# Recognition around a loop tryptophan in an SRPBCC protein

A tryptophan stood in a glycine-rich loop of the target, an SRPBCC family protein from Bacteroidota. The site also included two phenylalanines, an acidic helix and a loop of mixed charge. The binder was an antibody Fv.

Target sequence: MEYFRIREVETTEEEIQQRLSLANLDELSTQIFNLDTPNGEEVAIGGLWGEFTLTRSTIKGGVRFTLLECPNALSWTVTTGYPPAPEALVVHMTINRQEIKPEFNEELEEFIEDHCECLEEFLSIVKLGSM

Starting design: VH: EVQLEESGPELVRPGTSVKISCKASGYFFKAYRIGWVKQRPGHGFEWIGDINPLLGRTTNNEKFRGKAILTADTSSSTAYMQLSSLTSEDSAVYFCARLGILFPEDIYWGQGTSVTVSS VL: DIVLTQAAFSNPVTLGASASISCRSSKSLVDGNGDTSLYWYLQKPGQSPQLLIYQASNRHSGAPDRFSGSGSGTDFTLRISRVEAEDVGVYYCAQDKESPLTFGGGTKLEIK

Modelled complex:
Amino acid sequence: MEYFRIREVETTEEEIQQRLSLANLDELSTQIFNLDTPNGEEVAIGGLWGEFTLTRSTIKGGVRFTLLECPNALSWTVTTGYPPAPEALVVHMTINRQEIKPEFNEELEEFIEDHCECLEEFLSIVKLGSM
Amino acid sequence: EVQLEESGPELVRPGTSVKISCKASGYFFKAYRIGWVKQRPGHGFEWIGDINPLLGRTTNNEKFRGKAILTADTSSSTAYMQLSSLTSEDSAVYFCARLGILFPEDIYWGQGTSVTVSS
Amino acid sequence: DIVLTQAAFSNPVTLGASASISCRSSKSLVDGNGDTSLYWYLQKPGQSPQLLIYQASNRHSGAPDRFSGSGSGTDFTLRISRVEAEDVGVYYCAQDKESPLTFGGGTKLEIK
């Protein structure tokens, strides 16, 4: 199953790759939180569905986040500069299930919406180092 | 070690309210849902509902709408269930459980709280 | 609501014999992913429920290997090989395919 959001945010592939880090996940979502400091591209997190190892990888257009132990293979990308919306922020979330309970679907929709709202706020702020 | 400690036995009068606590330890409280079940002799188990402590959101059995209110206090790692307008049908043992939503084998139970509603 | 039906008592068994406990669902517990949301619990007197089997046939790590679950769709069986005195209690099936979560009425295991 797939979930998409397209948001009008002015950003770059480079800004996404540099600023969307594992260190302060509360700036990127109200529904996940750090349990530890990052170790490379991995960090222990808590969230709506338990405790996980969150991984981050650089991809064309931005980054991918993955809940490593998740039996539903929950993963999402945050990208710009490429199809389907080269001038916008695209958040694309996937799970490896064909059917889920309505309550779980509501949680996934709320998660991606919350994440987009946090990303819009986070990426609208110009950091001193980027001026 | 994950542990859930429920509050002690309650003897209460009909028409009053009672609040049962479930204090969690040994894990990150706000990362897991807490469910509640009712057990009466001869009636088996009935699911009441559960709460996500991170969002304060509940999923409730319609049979308990207006009867049971689920809350959580993340600062004390404690879940609560308030039962209102008590009748003899509310006399039961009430269990809390930490639910394994994504890992169904990952469930931990409290010891149960006996509630007796005496007329 | 999905109704789970169990007999209130098993046939009494001798120590070391095999026992079977049945659970019947009013509706298929198989979802669109092929998963079966059927669980088996043991409740010993004065204790909390103890998970034995999850997803119809997977043994919980805390359950002895003489417990096994089987069945599909609507008919499910918990089998206990070599019954021991510590196996006395009430066995419940439960489903989490649809809200609300529901339980069978329980089957009391008796040893003669």

Every structure and binding verdict here came from computation, not experiment. Numbering runs sequentially along each chain, without an antibody scheme. Binder residues are marked heavy or light; all others, including that tryptophan, Trp49, belong to the target.

## The Pro71 patch and the charged loop

Trial 1 combined heavy p.Phe28Glu, p.Thr59Lys and p.Phe103Thr, and scored about level with the starting design, which remained the current lead. In CDR-H3, the smaller heavy Thr103 kept Pro71 but lost Phe52 and Glu69. Heavy Glu28 added Phe33 and heavy Lys59 settled against Glu103, gains that may have offset the loss.

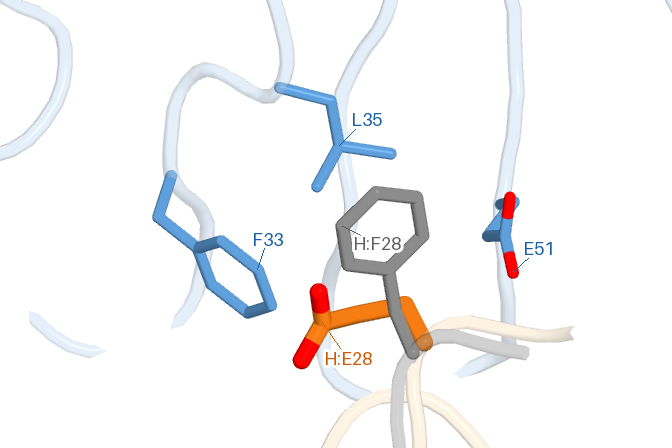
Heavy p.Phe28Glu near Phe33, Leu35 and Glu51, with the old side chain gray, the new one orange and target residues blue. These views use one predicted model apiece and draw its polar contacts as dashes; some don't hold up in repeat predictions, and the text doesn't count them.

Trial 2, with heavy p.Lys30Arg and p.Ile101Glu and light p.Asn33Asp, was predicted to boost binding and became the current lead. In CDR-L1, light Asp33 preserved hydrogen bonds to the Gln98 and Glu99 backbone and added a salt bridge to Arg97, which light Asp31 also engaged. Heavy Arg30 stayed on Phe33, while heavy Glu101 reached Trp49, albeit near the like-charged Glu107. Charge pairing around Arg97 plausibly helped.

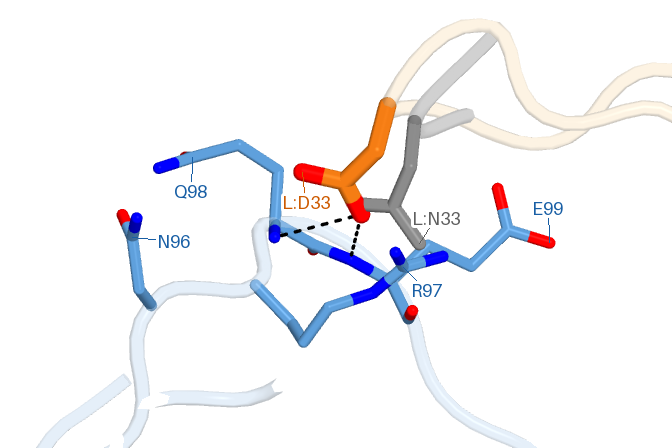
Light p.Asn33Asp beside Arg97, Gln98 and Glu99.

Heavy p.Phe103Ile with light p.Asp35Thr and p.Asp96Phe made up trial 3, which scored far below the current lead. Removing the two carboxylates broke salt bridges to Arg97 and Lys101, respectively. Heavy Ile103 retained Phe52 but gave up Glu69 and Pro71, so both charge and packing may have suffered.

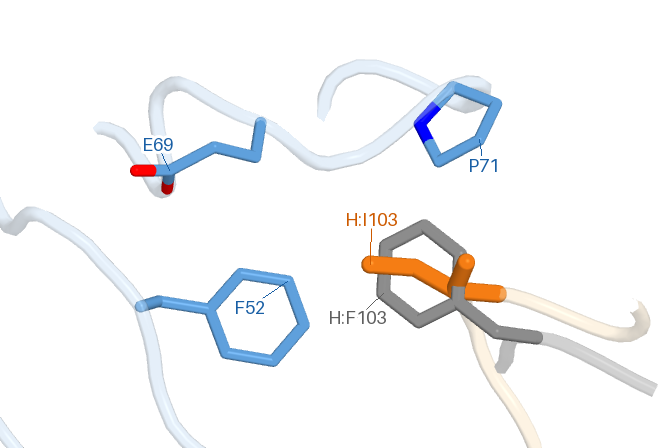
Heavy p.Phe103Ile with Phe52, Glu69 and Pro71.

## The surface around Gln31 and Phe33

Trial 4 introduced heavy p.Leu54Lys and p.Leu55Asn with light p.Ser99Tyr, and was expected to be a much weaker binder. The two CDR-H2 leucines had covered Gln31, Phe33, Gly47 and Leu48, and light Ser99 had hydrogen-bonded to Glu103. Polar groups may have suited the leucines' largely nonpolar patch poorly, but the variant could not be placed reliably, leaving its contacts unknown.

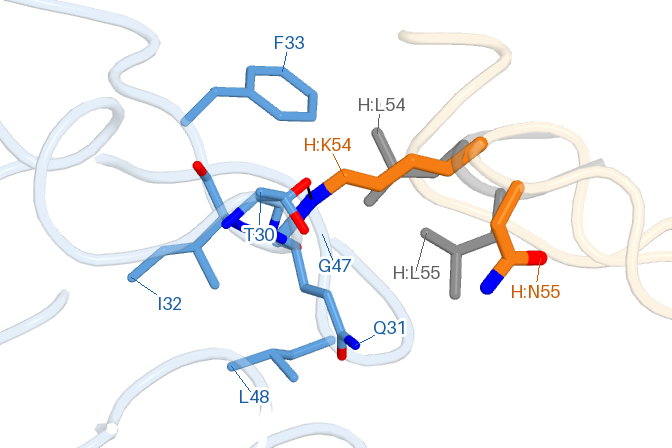
Heavy p.Leu54Lys and p.Leu55Asn with Gln31, Phe33, Gly47 and Leu48.

In trial 5, heavy p.Phe28Asn and p.Ala31Leu with light p.Asp96His were predicted to diminish binding sharply. In CDR-H1, heavy Asn28 only grazed Leu35 and Glu51, where the ring had rested, and light His96 lacked the Lys101 salt bridge. Heavy Leu31 spread onto Gly46, Gly47 and Glu51 without rescuing the design.

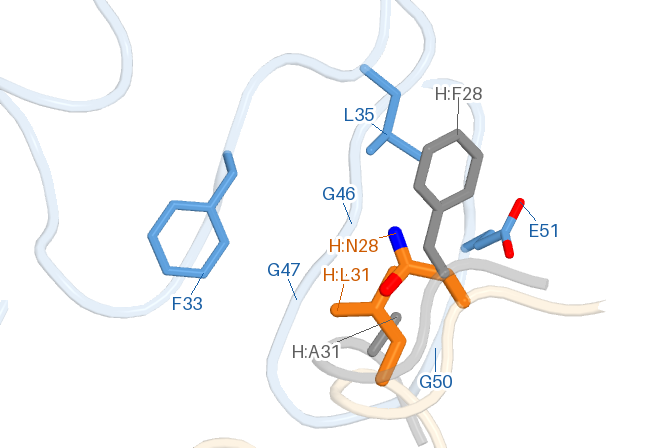
Heavy p.Ala31Leu and p.Phe28Asn near Leu35, Gly46, Gly47, Gly50 and Glu51.

Trial 6 carried heavy p.Arg30Phe, p.Leu55Gln and p.Glu101Val, and was predicted to bind far more weakly. Heavy Phe30 still met Phe33, heavy Gln55 traded Gln31 for a hydrogen bond to Glu110, and the short heavy Val101 scarcely reached Trp49. These modest shifts did not fully explain so large a drop.

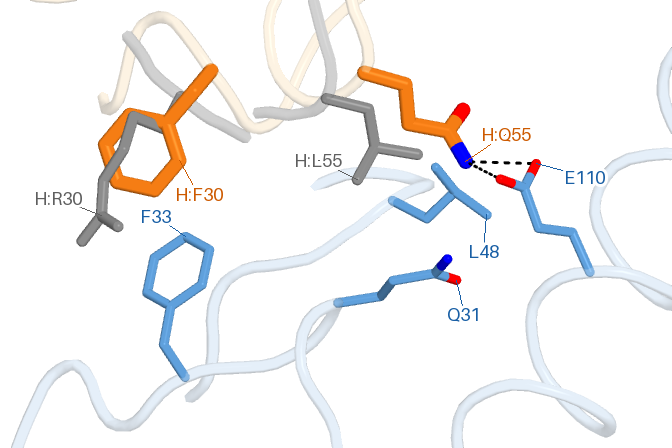
Heavy p.Leu55Gln and p.Arg30Phe with Gln31, Phe33, Leu48 and Glu110.

## Trp49 and its neighbours

Trial 7, comprising heavy p.Tyr32Asn, p.Glu101Trp and p.Leu102Trp, scored below the current lead. Heavy Leu102 had sat among Trp49, Phe52, Pro71 and Phe104, and tryptophan extended this to Leu67, Cys70 and Leu74. Heavy Trp101 lay against Trp49 and Phe104, while heavy Asn32 exchanged packing on Gly50 and Glu51 for a hydrogen bond to the latter. The indoles may have been too bulky, or the lost tyrosine or acid too costly.

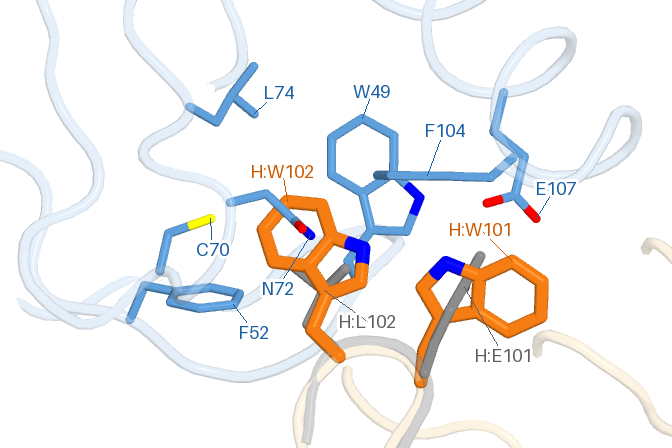
Heavy p.Leu102Trp and p.Glu101Trp among Trp49, Phe52, Leu74 and Phe104.

With heavy p.Ala31Pro and p.Phe103Asn and light p.Asp96Lys, trial 8 was expected to be a weaker binder. Heavy Pro31 kept the backbone hydrogen bond to Gly50 and added Phe33 and Gly46, but heavy Asn103 merely brushed Pro71. Light Lys96 replaced the salt bridge to Lys101 with a possibly repulsive like charge.

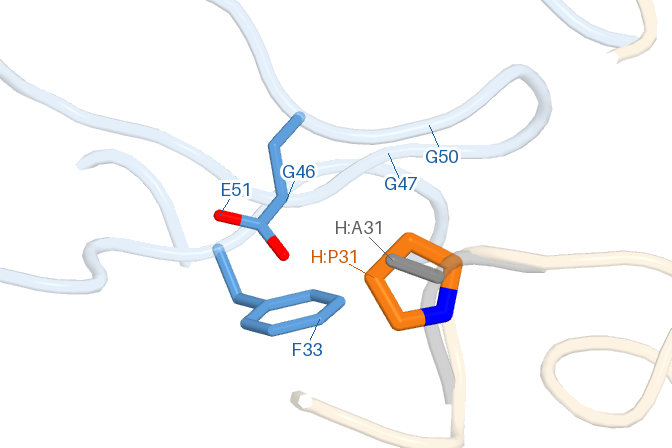
Heavy p.Ala31Pro beside Phe33, Gly46 and Gly50.

Trial 9 brought heavy p.Ala31Gly, p.Leu99Lys and p.Leu102Phe, was predicted to bind more tightly, and became the current lead. Heavy Phe102 kept the leucine's partners and added Cys70, Asn72, Leu74, Ile95 and Arg97, suggesting that a single ring fitted this aromatic pocket well. Heavy Gly31 maintained the Gly50 hydrogen bond, and losing the methyl group perhaps let heavy Phe28 reach Phe33, Gly46 and Gly47. Heavy Lys99 made no lasting target contact.

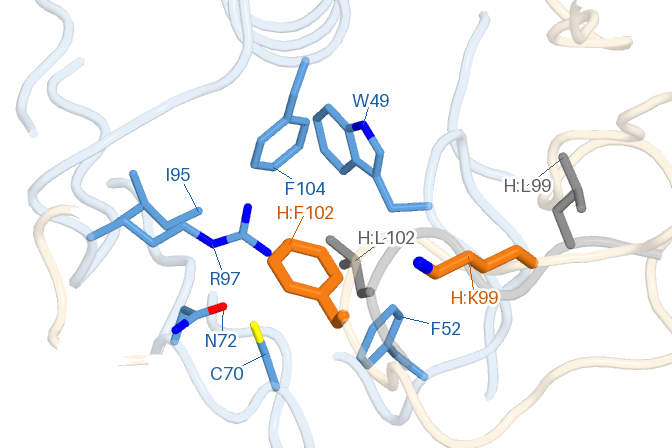
Heavy p.Leu102Phe and p.Leu99Lys with Trp49, Phe52, Ile95 and Phe104.

Trial 10 combined heavy p.Leu55Phe and p.Gly100Asn with light p.Asp35Glu and scored above the current lead, so all three replacements were carried forward. Where leucine had touched Leu48, heavy Phe55 spanned Gln31, Trp49 and the helix residues Glu107 and Glu110. The broader ring seemed the likeliest contributor, since heavy Asn100 only skimmed Trp49 and light position 35 had no stable contact before or after.

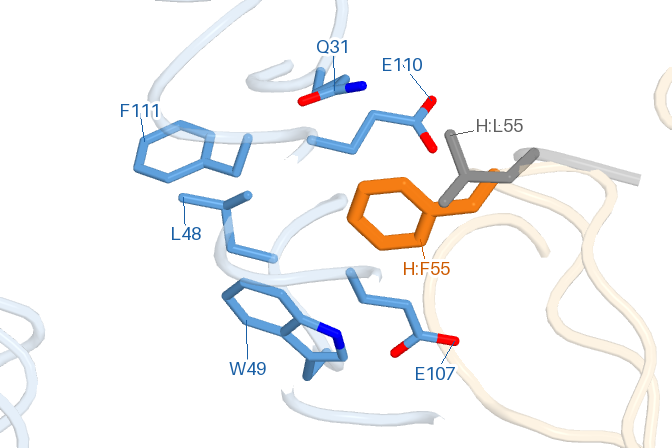
Heavy p.Leu55Phe among Gln31, Leu48, Trp49, Glu107 and Glu110.

Heavy p.Gly31His and p.Phe102Leu with light p.Asp31Ser, in trial 11, were predicted to diminish binding greatly. Heavy Leu102 no longer reached Ile95 or Arg97. Heavy His31 lay against Phe33, Gly47 and Leu48, the binder shifted, and heavy Phe28 lost Leu35, Gly46 and Gly47. Crowding at the glycine-rich loop and an underfilled pocket were both plausible causes.

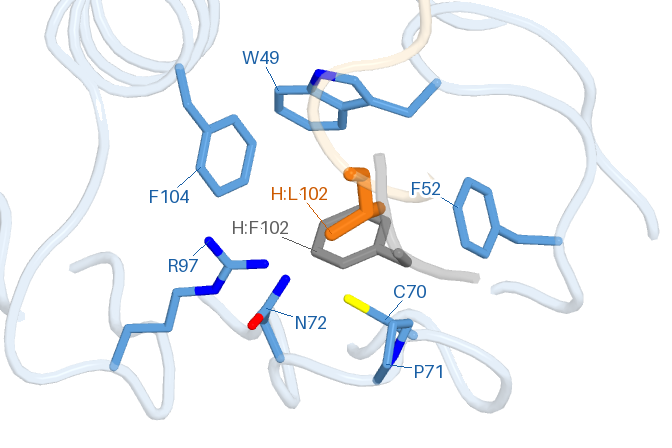
Heavy p.Phe102Leu with Trp49, Phe52, Arg97 and Phe104.

## The charges from Arg97 to Lys101

Trial 12, with heavy p.Arg30Lys and light p.Lys97Arg and p.Leu101Pro, left predicted binding about unchanged, and the current lead stayed. The exchanges between long, basic side chains preserved their roles: heavy Lys30 rested on Phe33 and light Arg97 paired with Glu99. Light position 101 still lacked a consistent target contact.

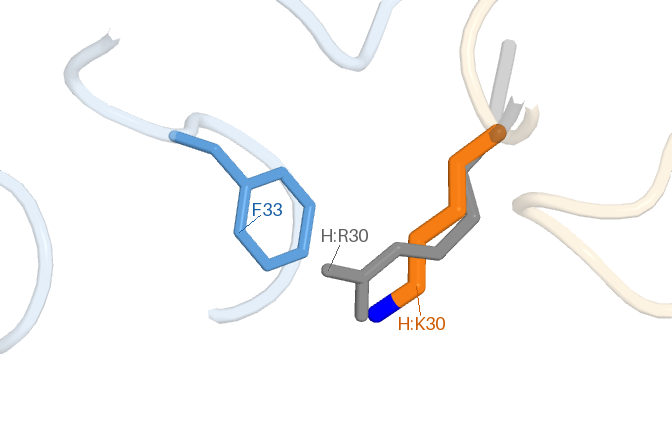
Heavy p.Arg30Lys beside Phe33.

Trial 13 joined heavy p.Thr59Tyr and p.Glu101Met to light p.Asp96Lys, and was expected to be a far weaker binder. In the current lead, heavy Glu101 held Arg97 through a salt bridge and a backbone hydrogen bond; methionine kept only the packing against Trp49 and Phe104. Light Lys96 forfeited the Lys101 salt bridge. A hydrogen bond from heavy Tyr59 to Glu107 apparently could not compensate.

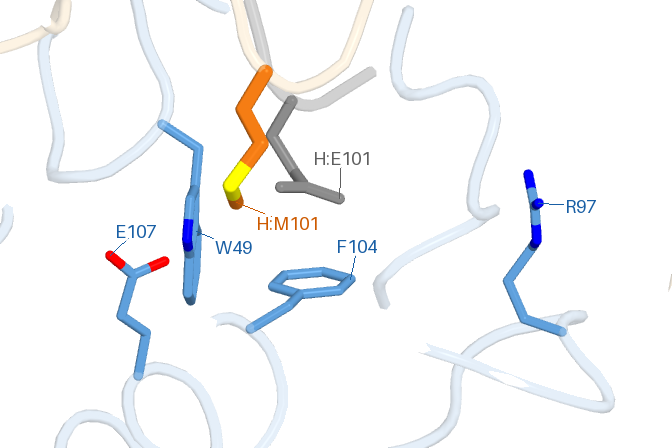
Heavy p.Glu101Met with Trp49, Arg97, Phe104 and Glu107.

## The stretch from Gly46 to Gly50

Trial 14 used heavy p.Leu54Ile with light p.Asp31Pro and p.Asp96Pro, and scored far below the current lead. Heavy Ile54, branched closer to its backbone, touched Leu48 in place of Gln31, Phe33 and Gly47. Light Pro96 lost both the salt bridge and the backbone hydrogen bond to Lys101, and either proline may have distorted its loop.

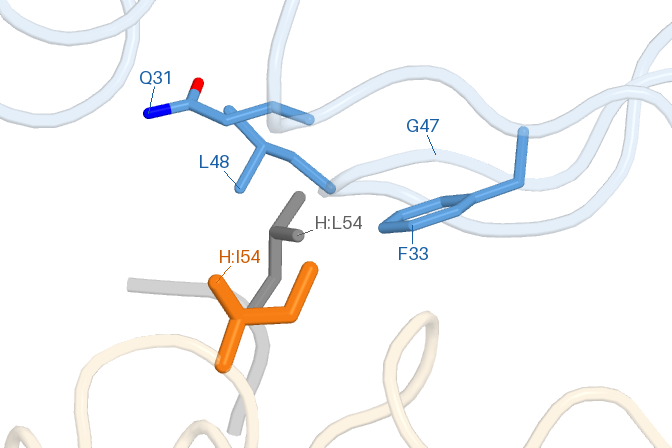
Heavy p.Leu54Ile near Gln31, Phe33, Gly47 and Leu48.

Trial 15, with heavy p.Gly31Ala and light p.Gly32Leu and p.Lys97Tyr, was predicted to bind more weakly. Heavy Ala31 engaged Gly50, but heavy Phe28 withdrew from Phe33, Gly46 and Gly47. Light Leu32 added packing against Gln98 and Glu99, while light Tyr97 offered Glu99 a neutral hydrogen bond, perhaps a poor substitute for the salt bridge.

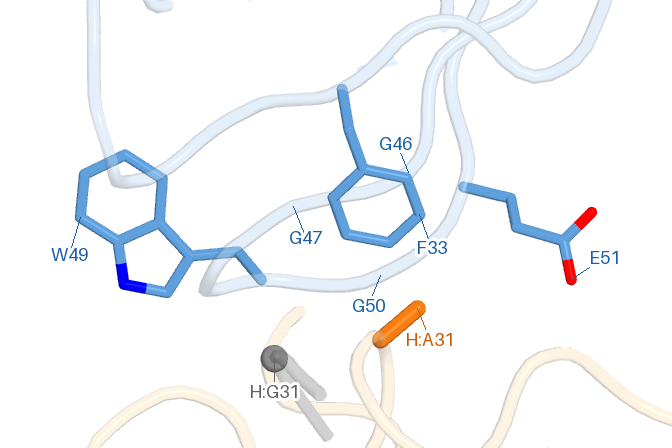
Heavy p.Gly31Ala with Phe33, Gly46, Gly47 and Gly50.

In trial 16, heavy p.Gly31Ala and p.Asn52Ser with light p.Leu101Pro were predicted to diminish binding. The shorter heavy Ser52 lost the asparagine's hydrogen bond and packing with Glu107. Heavy Phe28 again left Phe33, Gly46 and Gly47, supporting the inference that even a methyl group at heavy position 31 kept that ring away.

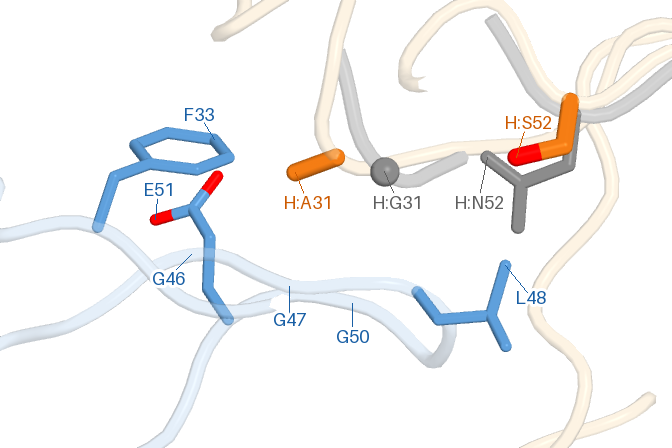
Heavy p.Gly31Ala and p.Asn52Ser near Phe33, Gly46, Gly47, Leu48 and Gly50, with the old binder laid onto the new pose.

## The whole interface

The best design came from trial 10, retained the replacements of trials 2 and 9, and scored far above the start, with a confidently predicted interface.

Final design: VH: EVQLEESGPELVRPGTSVKISCKASGYFFRGYRIGWVKQRPGHGFEWIGDINPLFGRTTNNEKFRGKAILTADTSSSTAYMQLSSLTSEDSAVYFCARKNEFFPEDIYWGQGTSVTVSS VL: DIVLTQAAFSNPVTLGASASISCRSSKSLVDGDGETSLYWYLQKPGQSPQLLIYQASNRHSGAPDRFSGSGSGTDFTLRISRVEAEDVGVYYCAQDKESPLTFGGGTKLEIK

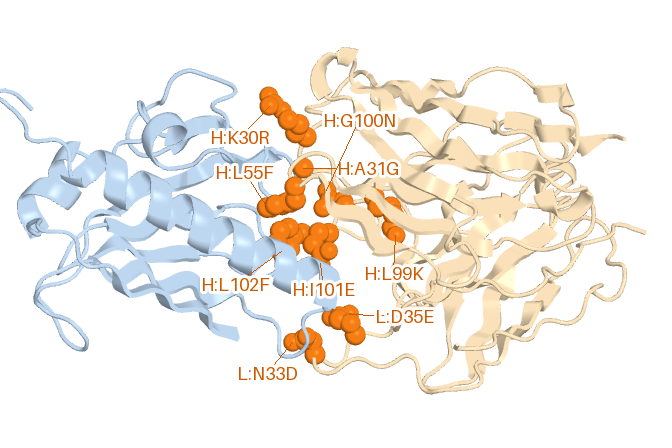
The final complex, with the target pale blue, the binder pale orange and side chains that differ from the start as orange spheres.

Because replacements always came in groups, individual preferences remained inferences. The predictions favored an aromatic core: heavy Phe102 among Trp49, Phe52 and Phe104, and heavy Phe55 between Trp49 and the helix. Heavy Phe28 and heavy Leu54 covered Phe33 and Gly47, with heavy Gly31 apparently leaving room. Heavy Phe103 covered Phe52 and Pro71, although one combination tolerated threonine there.

Around this core, the predictions favored complementary charges: heavy Glu101 and light Asp33 near Arg97, light Asp96 against Lys101, and lysine or arginine at light position 97 for Glu99. Heavy Asn52 hydrogen-bonded to the acidic helix, which also paired with heavy Arg33 and heavy Arg57, two residues never varied. The predictions disfavored combinations that removed the acid at light position 96 or heavy position 101, enlarged heavy position 31, replaced heavy Leu54, or put a polar amide at heavy position 55.